Student: What are we starting from?

Tutor: A nanobody against the bacterial ribonuclease VapC, with each chain numbered sequentially. All the structures and binding outcomes here are computed, not measured.

Student: Here is the target: MKYVLDTNACIRILKGDAPSMLRKIVCVSTDNVIIPAIVRFELYYGAYKRSRSAETLNKLNDFLETFEHADMDSRVGEIAGKLRADLERKGQPVGPYDLLIGATAISLGCILITHNKREFSRIDNLVVEDWEE

And the starting design: QVQLVETGGGLVQAGGSLRLSCAASGSTSSIVLVGWFRQAPGKEREFVATIFWSGDGAYYADSVKGRFTISRDNGKNMVYLQMHSLKPEDTAIYYCAAARWGVRGAGFRYSYWGQGTQVTVSS

In silico complex, binder last:
């Protein structure tokens, strides 16, 4: 079973204030957890915006090195483009970064770990789990 | 790198108490779990207790549940194992161990270990 983490899931794990997430993440193989490049971008943006401390950046780098990453490739681009067009026709747009995260999970056949089921439920063919419960 | 140093071991009579301390230094901000393990002569090393470094949650082996308490001092890089109602079968070398971000594997592994502290419980 392979998982993609969204940005907020990563933030909660790094903060350490979500016990159910911490229990789950320490029990899975690190090769089965994937951090999309868009999530990496958002995590670095948050770190540089809020703190810029070497300690914060070192912790983030260690966290990101623990898991697999996924670059945005042409397959993710095609999936995301189709999803965006379909959602706009329905009048149900999704934020552009969340769209790319969802498309990455679909492309890899992974379960998306998110607490934001409301937004991600708009994306067809996306399997989601909430590890915060 | 993380360095771990245990203190507080010694000789105690059955029914007595000891408090073990584990001082962590080095790259401590990335620590996820700190735990205690023990090894009696001629036996395999066994899990005793663990605590999350940055959050809550403590977990215990059944053999020590209700008698031992693991805790972390917020603001210090210290983890404690308070041991009560000690029994001769608790006699072992006690090791502090840490797991951190940046280590890959089939699950979280305790990659950093202290040198151990001897606990001897006499009748």
């Amino acid at each position: 079973m392979k998982y993609v983490l969204d940005t907020n899931a990563c933030i909660r794990i790094l903060k350490g204030d979500a016990p159910s997430m911490l229990r789950k993440i320490v029990c899975v193989s690190t090769d089965n957890v994937i951090i999309p490049a868009i999530v990496r971008f958002e995590l670095y943006y948050g770190a540089y915006k809020r703190s810029r401390s070497a300690e914060t950046l070192n912790k983030l780098n260690d966290f990101l090195e623990t898991f697999e990453h996924a670059d945005m490739d042409s397959r993710v681009g095609e999936i995301a483009g189709k999803l965006r067009a379909d959602l706009e026709r329905k009048g149900q747009p999704v934020g552009p970064y969340d769209l790319l995260i969802g498309a990455t999970a679909i492309s890899l056949g992974c379960i998306l770990i998110t607490h934001n089921k409301r937004e991600f439920s708009r994306i067809d063919n996306l399997v989601v789990e909430d590890w915060e419960e | 790198q993380v360095q771990l140093v245990e203190t507080g071991g010694g000789l105690v009579q059955a029914g007595g108490s000891l408090r073990l301390s584990c001082a962590a230094s080095g790259s401590t901000s990335s620590i996820v779990l700190v735990g205690w393990f023990r090894q009696a002569p001629g036996k395999e090393r066994e899990f005793v207790a663990t605590i999350f470094w940055s959050g809550d949650g403590a977990y215990y082996a059944d053999s020590v549940k209700g008698r031992f308490t693991i805790s972390r001092d917020n603001g210090k890089n210290m983890v404690y194992l308070q041991m009560h109602s000690l029994k001769p079968e608790d006699t072992a070398i006690y090791y502090c161990a840490a797991a951190r971000w940046g280590v890959r594997g089939a699950g979280f592994r305790y990659s950093y270990w202290g040198q151990g502290t001897q606990v001897t419980v006499s009748s």

How does it sit?

Tutor: In CDR3, W101 lies against target I13, D62, F63, T66 and F67, while R100 forms a salt bridge with target D62, and R104 with target D31 and E68. In CDR2, F52 covers target L22, R23 and V26. In CDR1, S30 hydrogen-bonds to target D62.

Student: Would you expect the first step, G55M+A106G, to destabilise the complex?

Tutor: Yes, it is predicted to. Binder M55 reaches target P19 and L22, and G106 hydrogen-bonds to target S29. However, binder R104, G105 and F108 each lose a hydrogen bond to the target backbone, which may outweigh those gains. We keep the starting design.

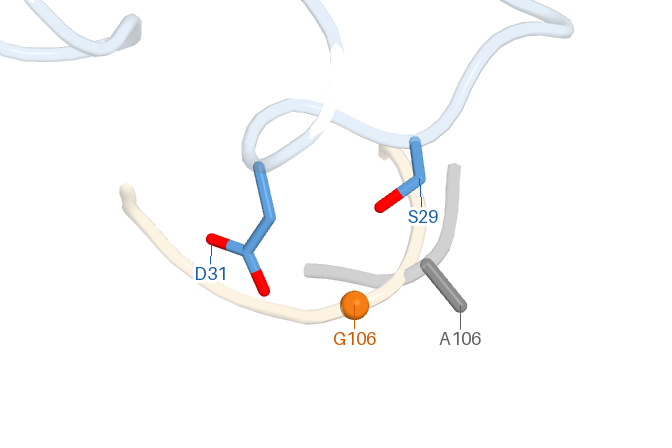
A106G near target S29 and D31, with the old side chain gray, the new one orange and target residues blue. Each close-up shows one of several predicted models, with close polar atoms joined by dashes; some don't hold up in repeat predictions, and the text doesn't count them.

Student: Could L33S+S54I+R100G+F108L weaken the interaction?

Tutor: Unlikely; predicted binding stays similar, so nothing is adopted. Binder I54 adds contact with target L22, and L108 keeps phenylalanine's contacts with target V26. S33 loses a faint contact, and G100 gives up the salt bridge to target D62, which may be dispensable or offset here.

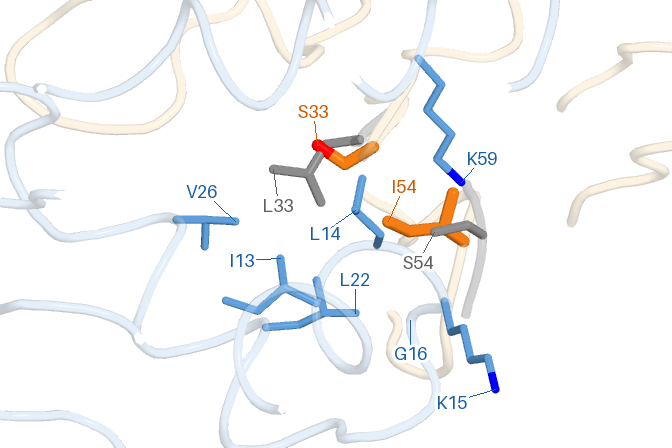
S54I and L33S near target G16, L22 and V26.

Student: How would you describe the impact of A99I+A106G?

Tutor: Positive, the model says, and this becomes the working design. Binder I99 has no steady contact, but G106 hydrogen-bonds to target S29 and T30. Binder F108 trades its backbone bond for added packing against target I25, T30 and T66. Glycine's flexibility may let CDR3 settle closer, though A106G also appeared in the weaker first step.

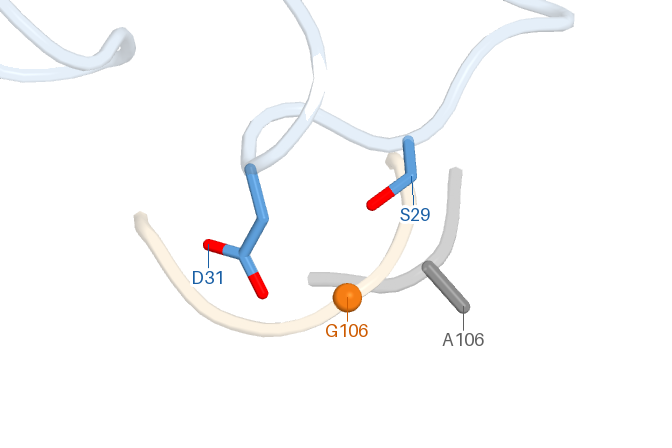
A106G beside target S29 and D31.

Student: Can I order V32I+G107L without worrying about losing binding?

Tutor: Going by the prediction, yes: binding should improve, and both mutations are kept. Binder I32 only grazes target V26, as valine did. L107 gives CDR3 a side chain to rest against target S29, plausibly compensating for the hydrogen bond G106 loses there.

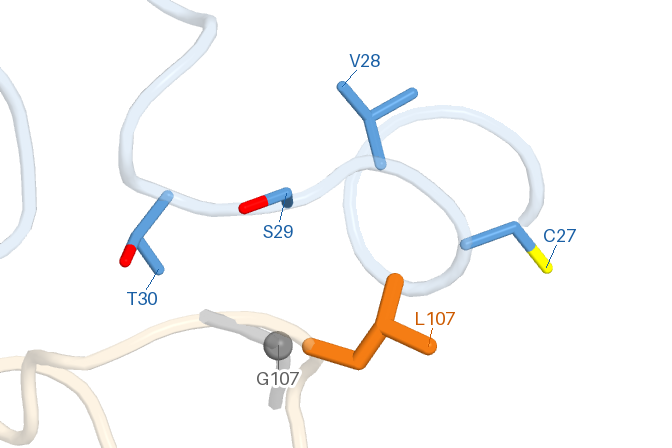
G107L beside target S29 and T30.

Student: Say what L33V+G55D does to the interaction.

Tutor: It loosens it greatly in the model, so we discard it. Binder D55 gains contact with target P19 and a salt bridge to R23, but the shorter V33 lets go of target V26, and F108 loses target I25. An exposed salt bridge may be poor compensation for hydrophobic packing.

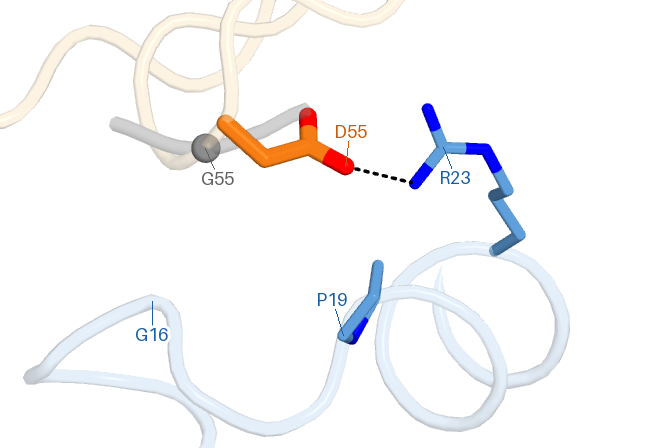
G55D near target G16, P19 and R23.

Student: Would you expect G106A+L107G to destabilise the complex?

Tutor: Yes, the predicted complex is less stable, and the working design stands. Binder A106 bonds to target S29 instead of T30, and G107 merely brushes target S29. This reversal supports the glycine and leucine as a pair.

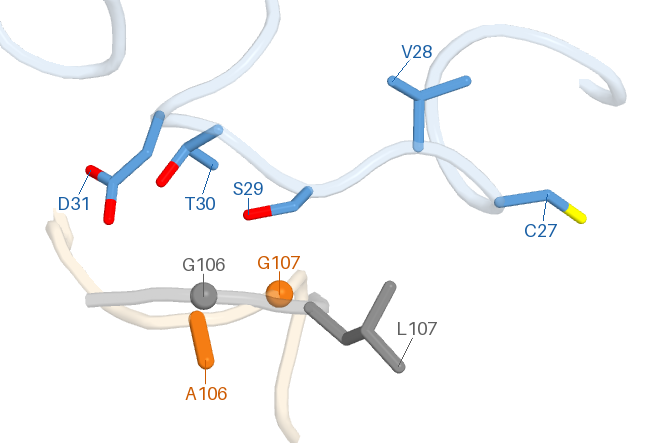
G106A and L107G along target C27 to D31.

Student: Could I32M+L33N+R104S+G106P weaken the interaction?

Tutor: Yes, predicted binding falls sharply, and we drop it. No reliable pose emerges, so I can only infer causes. Serine cannot reproduce binder R104's salt bridge to target E68, proline lacks the backbone NH that G106 offers near target T30, and N33 puts a polar group where leucine met target V26.

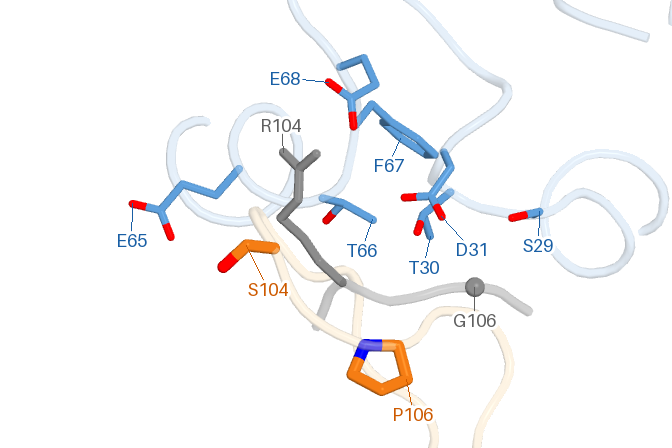
R104S and G106P laid onto the earlier design's pose, near target T30, E65 and E68.

Student: How would you describe the impact of S29G+G55M+G57S+S111G?

Tutor: Positive, by prediction, and all four enter the working design. Binder M55 lies against target P19 and L22, and S57 hydrogen-bonds to target R23, where neither glycine made steady contact. Binder G29 loses serine's contact with target E55, and position 111 stays off the interface. The wider CDR2 grip is the likely explanation, though G55M did not rescue the first step.

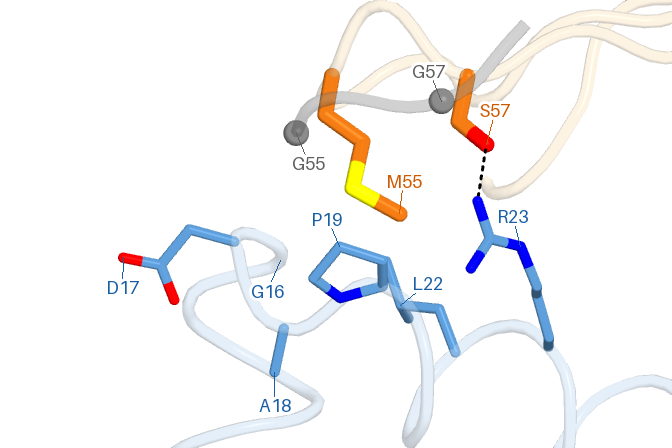
G55M and G57S near target P19, L22 and R23.

Student: Can I order F52N+M55S+W101L+G106P without worrying about losing binding?

Tutor: No, computed binding drops steeply, so leave it. Binder L101 no longer reaches target I13, T66 or F67. N52 loses target R23 and V26, S55 loses P19 and L22, and P106 loses the bonds to T30. New polar contacts apparently cannot replace all that.

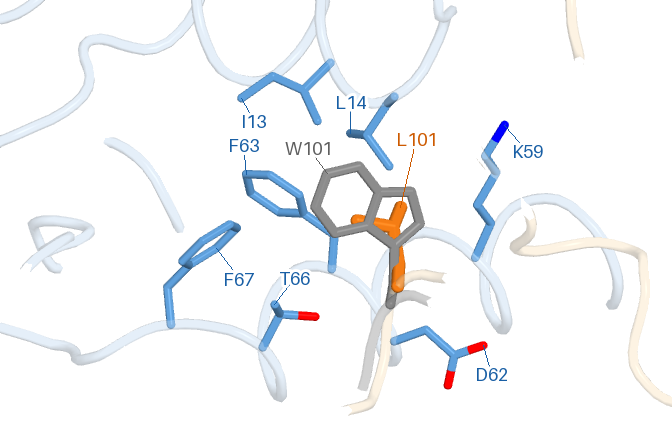
W101L among target I13, D62, F63, T66 and F67.

Student: Say what F52Q+S54M+G102S+F108L does to the interaction.

Tutor: It is predicted to loosen it severely and is set aside. The pose is too uncertain to read. Binder F52 and F108 both covered target V26, S54 bonded to target G16, and G102 met the backbone of target D62. F108L was tolerated earlier, on a different background, so I suspect the others more.

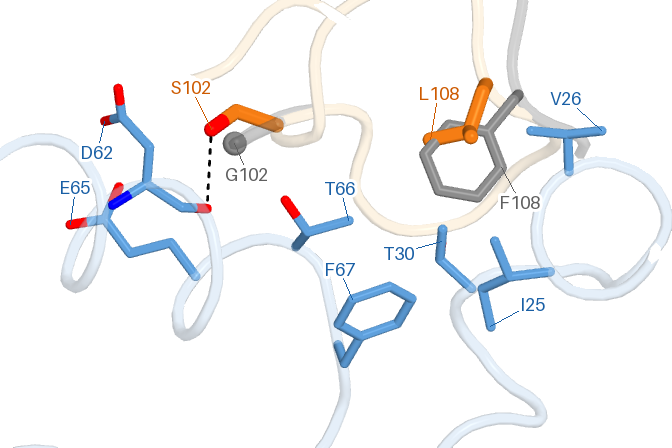
F108L and G102S near target V26, T30, D62 and T66.

Student: Would you expect G29F+Y59I+V103S+L107E to destabilise the complex?

Tutor: No, modelled stability is about the same, and we keep the working design. Binder F29 gains target E55, N58 and K59, while E107 loses target S29, so the effects may cancel. Binder positions 59 and 103 contribute little contact either way.

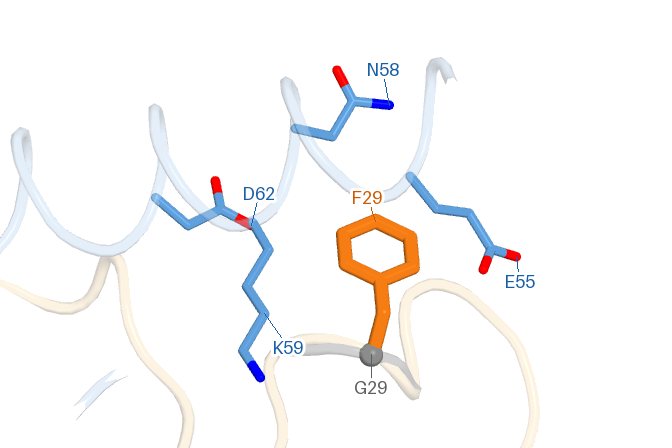
G29F beside target E55, N58 and K59.

Student: Could S30Y+M55R+G105A+L107A weaken the interaction?

Tutor: Yes, greatly, according to the prediction, so it is not kept. Without a trustworthy pose, the cause stays open. Binder S30 bonded to target D62 and G105 to target T30, where larger residues might not fit. R55 would bring charge to target P19 and L22, and A107 offers less surface to target S29.

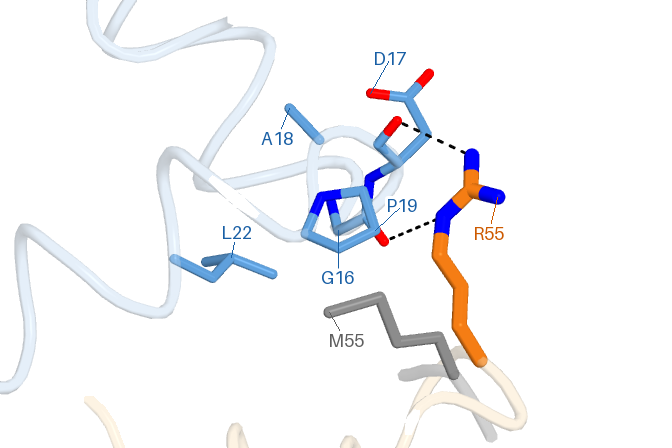
M55R near target P19 and L22.

Student: How would you describe the impact of Y59I+G102Q?

Tutor: Strongly negative in the model, so neither is adopted. Binder Q102 keeps the hydrogen bond to target T66 but loses the backbone pairing with target D62. Y59I makes no steady contact and was tolerated in an earlier combination, so G102Q is the likelier cause. This close approach to the helix probably needs glycine.

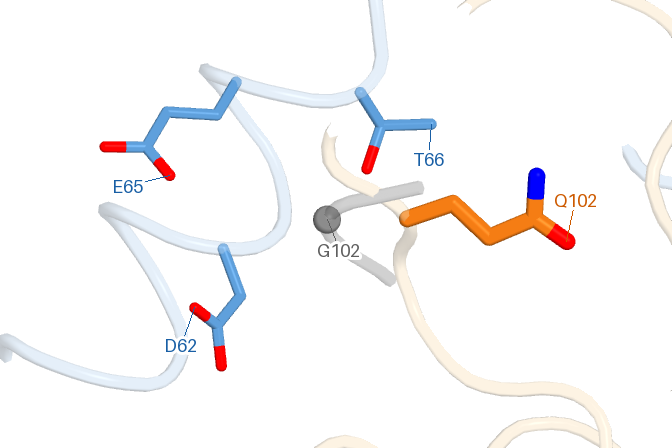
G102Q beside target D62, E65 and T66.

Student: Can I order M55S+S57G+W101L+G106A without worrying about losing binding?

Tutor: No, expect a large predicted loss; we discard it. Binder L101 retains only target D62 and F63. S55 swaps hydrophobic packing for a hydrogen bond to target G16, G57 releases target R23, and A106 loses target T30. As before, extra polar contacts from binder R104 do not appear to compensate.

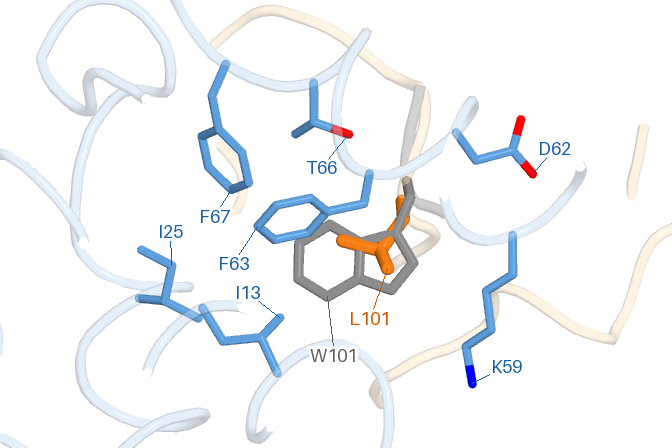
W101L near target I13, D62, F63 and F67.

Student: Say what F52W+S57D+R104W+F108H does to the interaction.

Tutor: The modelled interaction is far looser, and the working design stays. Binder W52 keeps phenylalanine's contacts, and D57 forms a salt bridge with target R23. But W104 and H108 lose all steady contact, and G106 and L107 lose contacts too, suggesting that this stretch of CDR3 depends on its arginine and phenylalanine.

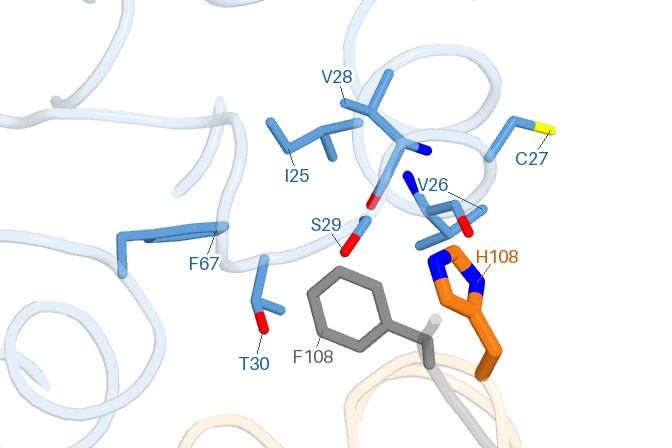
F108H near target V26, T30 and F67.

Student: Which design comes out best?

Tutor: The one carrying S29G+V32I+G55M+G57S+A99I+A106G+G107L+S111G. It is predicted to bind far better than the start, with a confidently modelled interface.

Its sequence is: QVQLVETGGGLVQAGGSLRLSCAASGSTGSIILVGWFRQAPGKEREFVATIFWSMDSAYYADSVKGRFTISRDNGKNMVYLQMHSLKPEDTAIYYCAAIRWGVRGGLFRYGYWGQGTQVTVSS

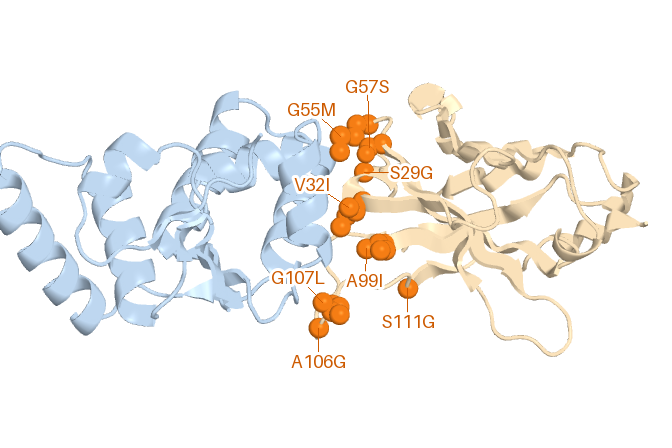
The final complex, with the target pale blue, the binder pale orange and side chains that differ from the start as orange spheres.

Student: So what does this target want from a binder?

Tutor: The predictions favor broad hydrophobic coverage: binder W101 across target I13, F63 and F67, F52 and F108 around target V26, L33 also against V26, and M55 on target P19 and L22. They favor glycine at binder 102, 105 and 106, where the backbone bonds to target D62 or T30, with L107 alongside. Around these, binder R104 pairs with target E68, and serines 30, 54 and 57 bond to target D62, G16 and R23.

Avoid shrinking W101, putting polar residues at binder 52, enlarging those glycines or trading packing for salt bridges to target R23. Because mutations came in groups, each preference remains an inference.